# Editing a minibinder against a Paraburkholderia DUF2345 protein

The target was a DUF2345 domain-containing protein from Paraburkholderia.

Target sequence: SLSAGGRLLASIRNGVRLFCVKAGMKLTAAGGDIDLKALRDSVNVLAKLNITHTANRITITAKDEVMINGGGSYTRWSAGEITSGTSGGFGVHAASRAFTGPDNQGKPMLPMTAPLREDLHFALSALAGEAHRYLNEPYELYKGDSKIGHGLTDEYGRIVVKDHRPGTSAYRVRLSNGGQFDLNVRDALNGSPDHTDRRTNRGERLV

Starting binder sequence: MREFTYEYEDGRLEVVERRDLRSALRLGRRLARRHDAEIAFRIDPDDDDDDEYSAVEFYITRRRVSWVDITPRRPRRR

Backbone model:
Amino acid sequence: SLSAGGRLLASIRNGVRLFCVKAGMKLTAAGGDIDLKALRDSVNVLAKLNITHTANRITITAKDEVMINGGGSYTRWSAGEITSGTSGGFGVHAASRAFTGPDNQGKPMLPMTAPLREDLHFALSALAGEAHRYLNEPYELYKGDSKIGHGLTDEYGRIVVKDHRPGTSAYRVRLSNGGQFDLNVRDALNGSPDHTDRRTNRGERLV
Amino acid sequence: MREFTYEYEDGRLEVVERRDLRSALRLGRRLARRHDAEIAFRIDPDDDDDDEYSAVEFYITRRRVSWVDITPRRPRRR
Repeated sequence: SLSAGGRLLASIRNGVRLFCVKAGMKLTAAGGDIDLKALRDSVNVLAKLNITHTANRITITAKDEVMINGGGSYTRWSAGEITSGTSGGFGVHAASRAFTGPDNQGKPMLPMTAPLREDLHFALSALAGEAHRYLNEPYELYKGDSKIGHGLTDEYGRIVVKDHRPGTSAYRVRLSNGGQFDLNVRDALNGSPDHTDRRTNRGERLV
Repeated sequence: MREFTYEYEDGRLEVVERRDLRSALRLGRRLARRHDAEIAFRIDPDDDDDDEYSAVEFYITRRRVSWVDITPRRPRRR
């Protein structure tokens, strides 16, 4: 067993996996909160039998949609509507019922997270093949008319587009030797571009 | 089968054979997640089209695939 009288702190770069064959797993904070955060990706919860939530207050907030489905009967909340559907009965037991004009609390902001930004590295070459890459070549990087960076291509011929925000589609590179390149970037979040039949501007099929 | 040369951030190269681009992307995503690595591979012009370099480069991380058409360009003013 592991026991600590003070604090347990772990900083893990490549991931944590916990697997329990028998008897289950328990997480208990006798004081303080338990926080579960996936700041860039998802939290997935699956149980064969039951998932139970009990608290003084339960708040569910989604930017786009909340969907609760119980055996085919459902309620869906989205930006434009609330829809409940069932093939069976829909019963209401209440002291009163009221239907009024439109109202909402605005679209919720997601919990504060780092922006979804990453550095991108692209190699530049005079011709196909690694022997033709521009090594240690000064360059300037542009977005539109704005210079957004500069540097030297590395020992593999790569430039860096720092802090790339998905959805930015166009950059331009100017090398010190006078060469210029257009970089037309696309991003596939949470998946691959497996649904595109687009060709490169030189005719290479992407699919 | 088609050859793809994966290039890791540290310059290591790994040549793989995959049926098509979709398969190469699936493997790249799996490797990027397994090694928490950044992986790139390129699709260069056909052998006959090497007067002026233009290529597509795929950049794969655990969360995202980015691809870029790299096209030589003239300045707006010459």

All structures and effects described here were predicted by models, and none was tested experimentally.

## The binder's last strand and its neighbours

The first mutant changed binder Trp67 to Ile. In the binder's last strand, Trp67 made a backbone hydrogen bond with target Arg186 and lay against Arg186, Asp187 and Pro193. Predicted binding was improved. Ile67 kept the backbone bond and the Pro193 contact, while several contacts elsewhere rearranged. Beta-branched residues suit strands, which may have mattered more than the large ring. This mutant became the parent, the design on which further edits were made.

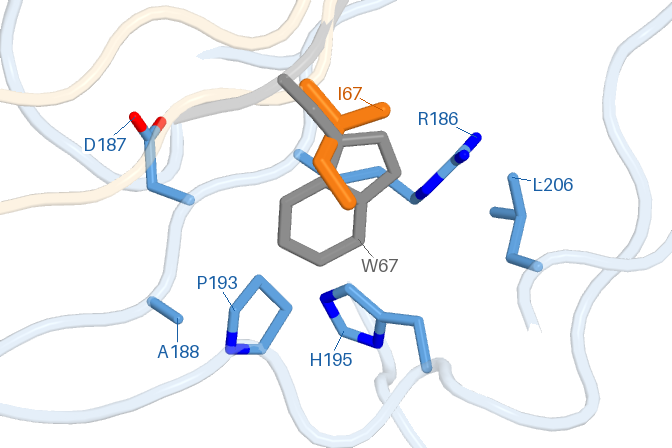
Trp67 to Ile, with the old side chain gray, the new one orange and target residues, including Arg186, Asp187 and Pro193, blue. Throughout, dashed lines are the polar contacts of just the one model drawn; some don't hold up in repeat predictions, and the text doesn't count them.

Next, binder Ala55 to Thr was paired with Ile70 to Val. Ala55, in the preceding strand, only grazed target Asn201, whereas Ile70 rested on target Phe181 and Leu183. Predicted affinity was much lower, and the binder could not be placed reliably. Valine may have covered that hydrophobic patch less well, but either edit could have been responsible.

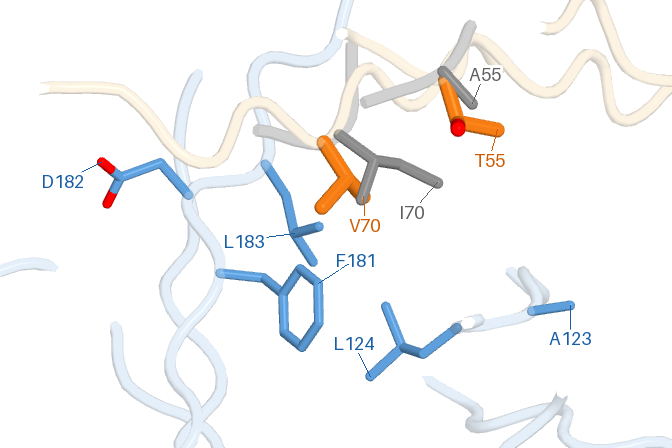
Ile70 to Val and Ala55 to Thr, overlaid on the parent's pose, with target Ala123, Phe181 and Leu183.

Binder Pro72 to Tyr replaced a last-strand residue that sat against target Phe181. The predicted effect was strongly negative, with no dependable model of the complex. An aromatic ring beside Phe181 was chemically plausible, and the contacts did not explain the result.

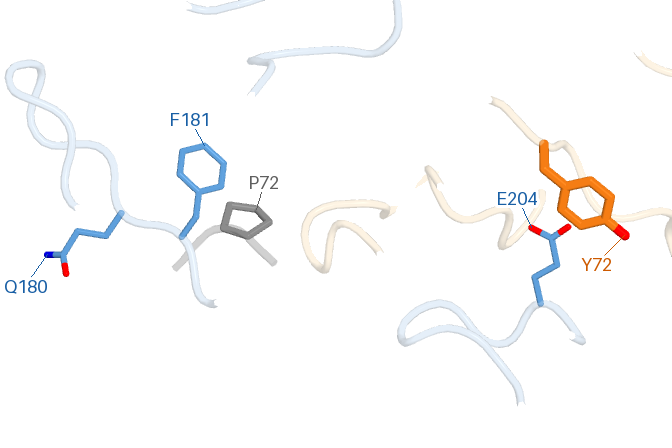
Pro72 to Tyr, overlaid on the parent's pose, with target Gln180, Phe181 and Glu204.

Another mutant combined binder Asp20 to Leu with Val65 to Ala. Asp20, in a loop, had no lasting target contact, while Val65 bonded to the backbone of target Ala188 and touched Pro193. Predicted binding was greatly reduced, and the binder's position became uncertain. Alanine favours strands less than valine and might have loosened the pairing, though its effect was not isolated.

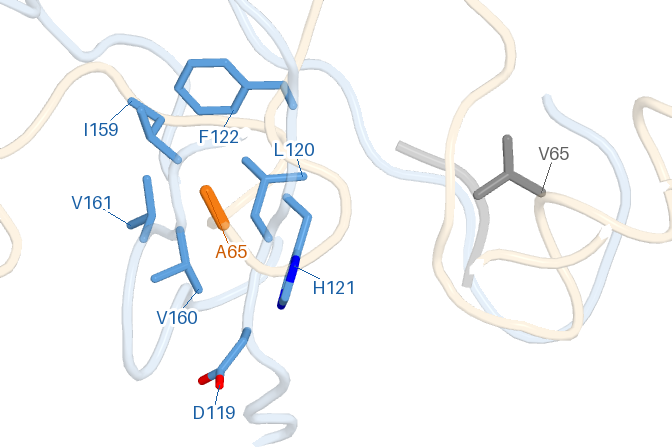
Val65 to Ala, overlaid on the parent's pose, with target Asp119 through Phe122 and Ile159 through Val161.

Binder Ser54 to Glu came with Asp69 to Leu. Ser54 hydrogen-bonded to target Arg202, and Asp69 paired with the backbone of target Asn184, formed a salt bridge with Arg186 and touched Asn201. The result was far lower predicted affinity and no trustworthy arrangement of the chains. Leucine cannot form a salt bridge, which was one possible cause.

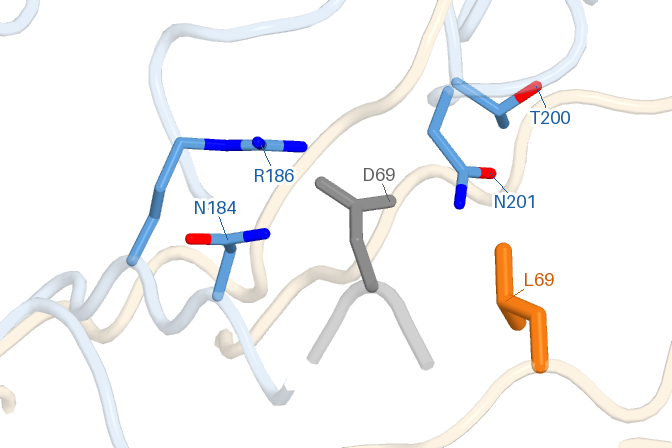
Asp69 to Leu, overlaid on the parent's pose, with target Asn184, Arg186 and Asn201.

Binder Asp69 to His was then tried with Glu57 to Val. Asp69 had the same partners as before, and Glu57, in the preceding strand, touched target Phe122 and hydrogen-bonded to the Ala123 backbone. Predicted binding was sharply reduced, leaving no reliable contacts to inspect. Both edits removed an acidic group engaged with the target, so either loss may have counted.

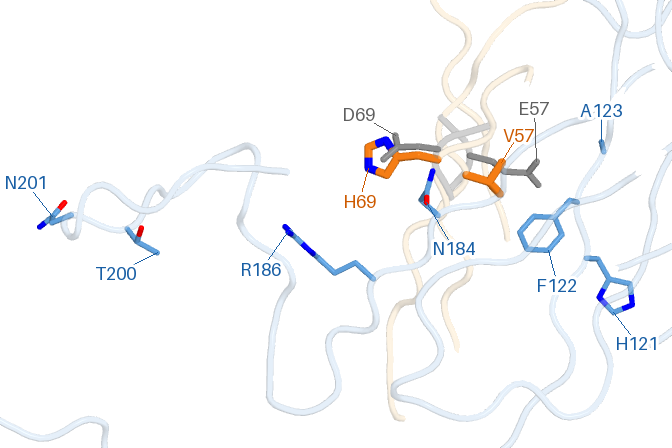
Asp69 to His and Glu57 to Val, with target Phe122, Ala123, Asn184 and Arg186.

The following mutant joined binder Asp48 to Ile with Pro72 to Tyr. Asp48, in the fourth strand, had no consistent target partner, and Pro72 still lay on target Phe181. The predicted effect was positive, and both edits entered the parent. Ile48 reached target Ala128. Tyr72 settled among target Ala126, Tyr134, Gly179, Gln180 and Phe181, hydrogen-bonding to Tyr134. Since the tyrosine alone had fared so poorly, its fit apparently depended on Ile48, which was never tried by itself.

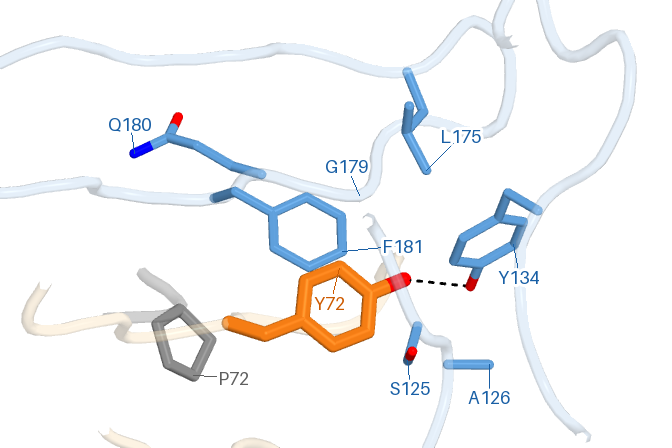
Pro72 to Tyr, with target Ala126, Tyr134 and Gly179 through Phe181.

## Charged contacts across the sheet

Binder Glu57 to Asp was combined with Arg64 to Leu. Glu57 now only brushed target Ala123, while Arg64, at the start of the last strand, formed salt bridges with target Glu118 and Asp187 and leaned on Leu189. Predicted affinity was far lower, with no convincing bound structure. Removing a positive charge between acidic residues seemed the likelier cause, although the edits were not separated.

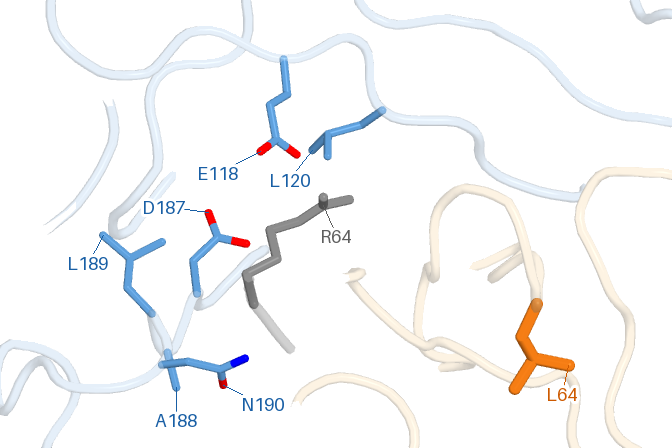
Arg64 to Leu, overlaid on the parent's pose, with target Glu118, Asp187 and Leu189.

The next edits were binder Glu7 to Leu and Val65 to Phe. Glu7, in the first strand, formed salt bridges with target Arg133 and Arg158 but also lay near Glu130. Val65 retained its backbone bond with target Ala188. Predicted binding was reduced. Phe65 kept that bond and spread over Ala188, Gly191, Ser192 and Pro193, but Leu7 scarcely reached target Ala123, and binder Arg64 lost its bridge to target Asp187. The added packing probably did not repay the lost charge pairs.

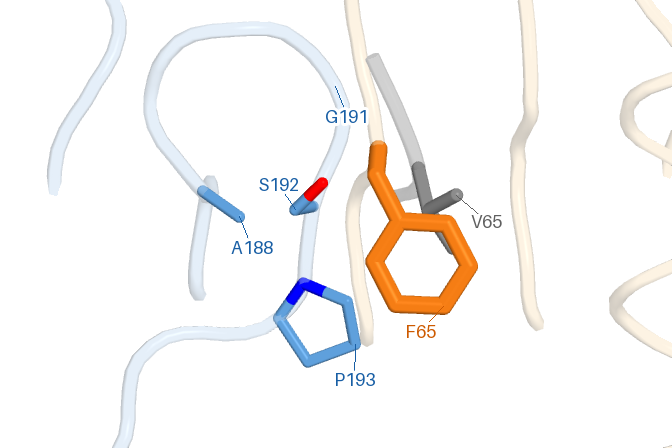
Val65 to Phe, with target Ala188, Gly191, Ser192 and Pro193.

Binder Asp44 to Ser accompanied Asp69 to Ile. The loop residue Asp44 touched target Ala128 and made a backbone hydrogen bond to Arg202, while Asp69 engaged target Asn184, Arg186 and Asn201. This pair had a large negative predicted effect, and its placement was unresolved. Even a strand-friendly residue at position 69 gave up the Arg186 salt bridge, a plausible cost, though Ser44 may also have contributed.

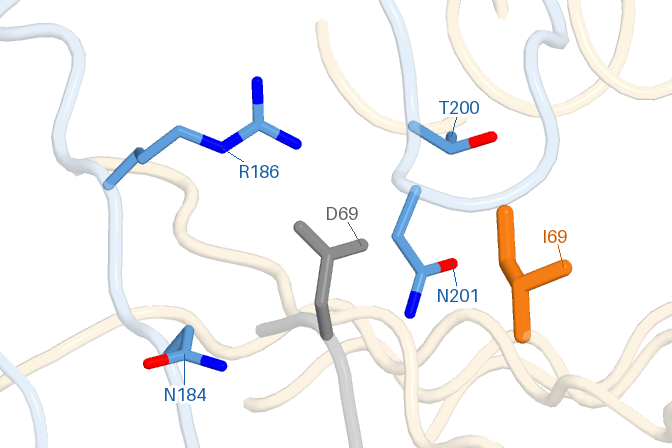
Asp69 to Ile, overlaid on the parent's pose, with target Asn184, Arg186 and Asn201.

## The helix and the loop before the last strand

Binder Leu21 to Tyr altered a helix residue that rested against target Glu204 and Leu206. Predicted binding was greatly reduced, and no well-defined complex emerged. The larger ring may have been hard to accommodate there.

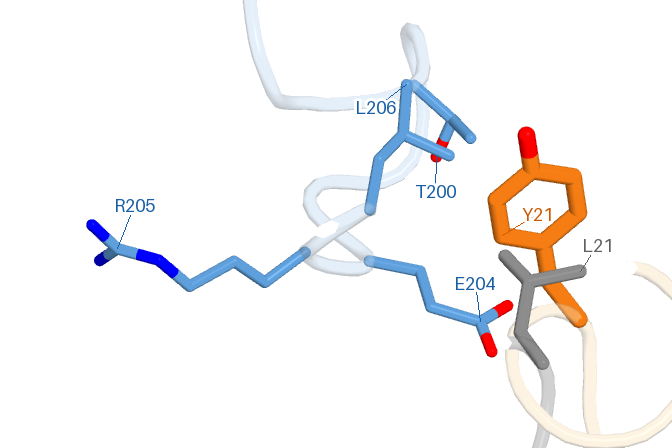
Leu21 to Tyr, overlaid on the parent's pose, with target Glu204, Arg205 and Leu206.

In the loop, binder Arg63 to Trp replaced a residue that touched target Leu116, formed a salt bridge with Glu118 and shared a backbone hydrogen bond with Asn190. Predicted affinity was much lower, without a credible docking arrangement. Tryptophan gave up the charge pair and perhaps found nothing to replace it in this parent.

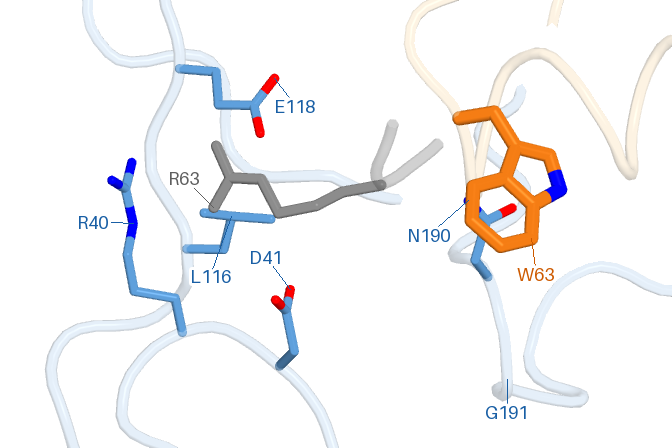
Arg63 to Trp, overlaid on the parent's pose, with target Leu116, Glu118 and Asn190.

Binder Leu21 to Asp was then combined with Arg63 to Trp, changing both the leucine beside target Glu204 and Leu206 and the arginine paired with target Glu118. Predicted binding was improved, and this mutant became the parent. Trp63 kept the Asn190 backbone bond and lay along target Met112, Thr113, Ala114, Pro115 and Glu118, a surface that plausibly suited a broad ring. Asp21 lost the leucine's packing and sat near the like charge of Glu204. The contacts did not explain why Trp63 was favoured in its company.

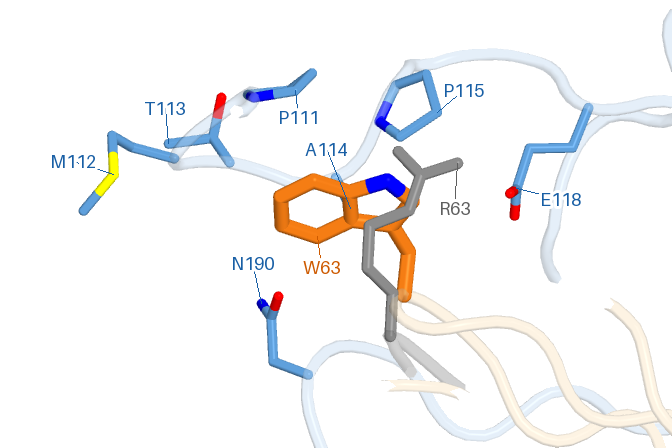
Arg63 to Trp, with target Pro111 through Pro115, Glu118 and Asn190.

Binder Leu25 to Ala was paired with Arg42 to Leu. Leu25, in the helix, had no persistent target contact in this parent, and Arg42, in the third strand, hydrogen-bonded to the backbone of target Ala128. The predicted effect was negative. Ala25 likewise found no partner, while Leu42 touched target Gly129. The lost hydrogen bond or poorer packing within the binder could have accounted for this.

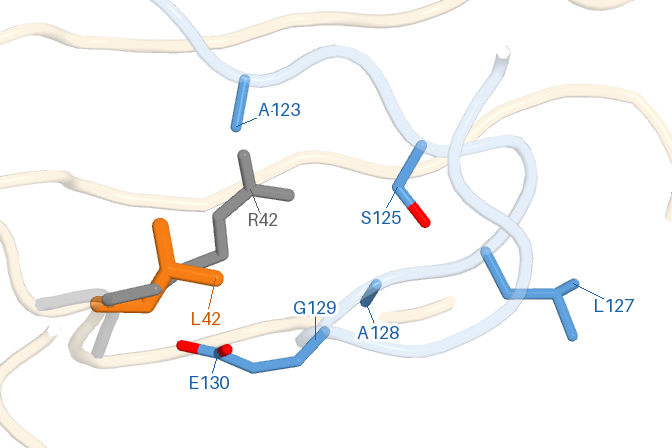
Arg42 to Leu, with target Ala123, Ser125 and Leu127 through Glu130.

## The first loop and the C-terminal end

Binder Asp10 to Ser changed a loop residue that made a backbone hydrogen bond to target Tyr156. Predicted affinity was far lower, and the model could not settle on a placement. Serine could in principle have made the same bond, so the contacts offered no clear reason.

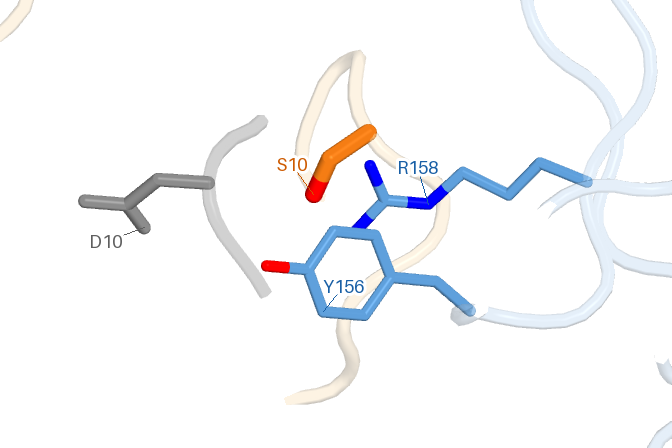
Asp10 to Ser, overlaid on the parent's pose, with target Tyr156 and Arg158.

Binder Arg22 to Asn came with Tyr72 to His. Arg22, in the helix, only skimmed target Arg205 and Val207, whereas Tyr72 hydrogen-bonded to target Tyr134 and nestled against it and Gly179 through Phe181. The predicted effect was strongly negative, with the bound geometry left in doubt. The shorter histidine may not have spanned this site, though Asn22 could have shared the blame.

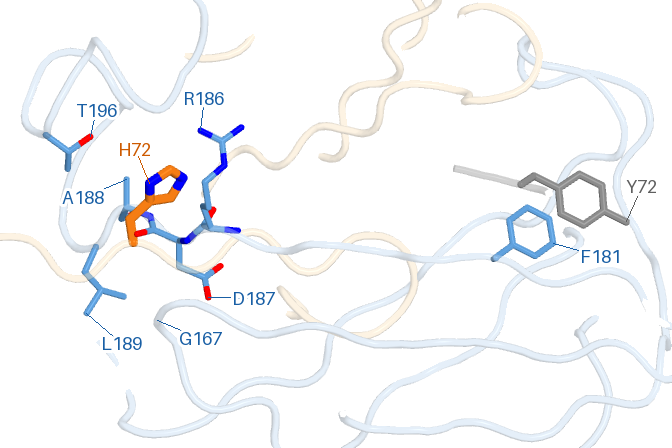
Tyr72 to His, overlaid on the parent's pose, with target Phe181 and Arg186 through Leu189.

Binder Arg74 to Lys altered the loop beyond the last strand, where arginine hydrogen-bonded to the backbone of target Ala126. Predicted binding was sharply reduced. The binder shifted, and Lys74 held no stable contact. Binder Pro45 parted from target Ala128, and binder Tyr53 from target Ser125 and Ala126. Positive charge alone was apparently insufficient.

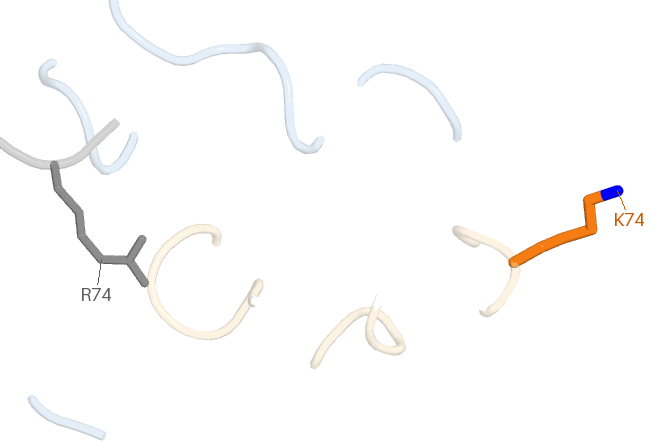
Arg74 to Lys, with the parent overlaid on the mutant's pose and no target residue drawn.

Binder Arg74 to Gln put a neutral amide in place of the same partner of target Ala126. Predicted affinity was much lower. The binder moved, Gln74 only grazed target Ala126 and Gly179, and binder Pro45 again left target Ala128. Together, the two replacements suggested that arginine's reach and guanidinium group helped seat the binder against this target loop.

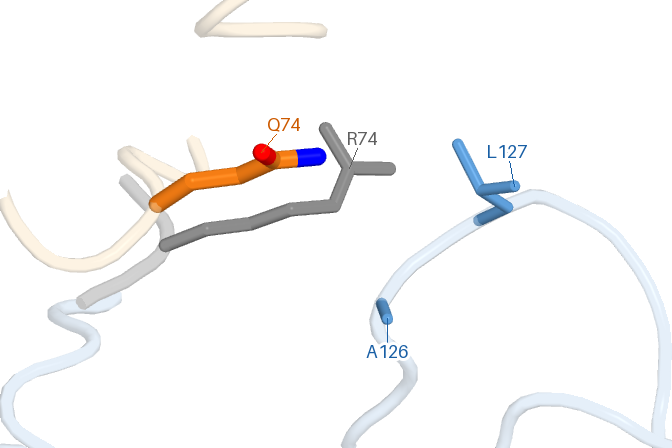
Arg74 to Gln, with target Ala126 and Leu127.

## The whole interface

The best design carried Leu21 to Asp, Asp48 to Ile, Arg63 to Trp, Trp67 to Ile and Pro72 to Tyr. Its predicted binding was greatly improved over the start, and its interface was modelled with confidence.

Final binder sequence: MREFTYEYEDGRLEVVERRDDRSALRLGRRLARRHDAEIAFRIDPDDIDDDEYSAVEFYITRWRVSIVDITYRRPRRR

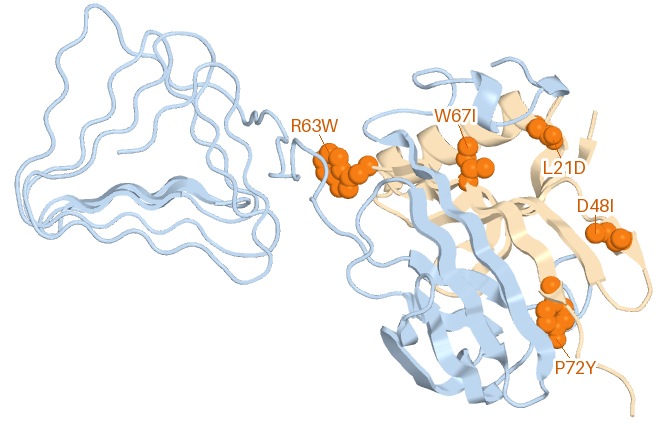
The final complex, with the target pale blue, the binder pale orange and side chains that differ from the start as orange spheres.

The predictions favoured a binder strand whose residues 65, 67, 69, 71 and 73 paired with the target backbone from Ala188 back to Gln180. Along it, isoleucine was preferred to tryptophan at 67, and hydrophobic Val68 and Ile70 covered target Phe122, Leu183 and Val185. Aromatic residues suited both ends, with binder Trp63 on target Met112 through Pro115 and binder Tyr72 against target Tyr134 and Phe181. Each was favoured only with its companion edit, Asp21 and Ile48 respectively.

The favoured design also kept complementary charges: binder Glu7 with target Arg133 and Arg158, binder Arg64 with target Glu118 and Asp187, and binder Asp69 with target Arg186. Mutants lacking these pairs had lower predicted affinity, although each carried a second edit, as did those that shortened Val65, Ile70 or Tyr72. Single edits argued more directly against serine in place of Asp10, tyrosine at 21, and lysine or glutamine in place of Arg74.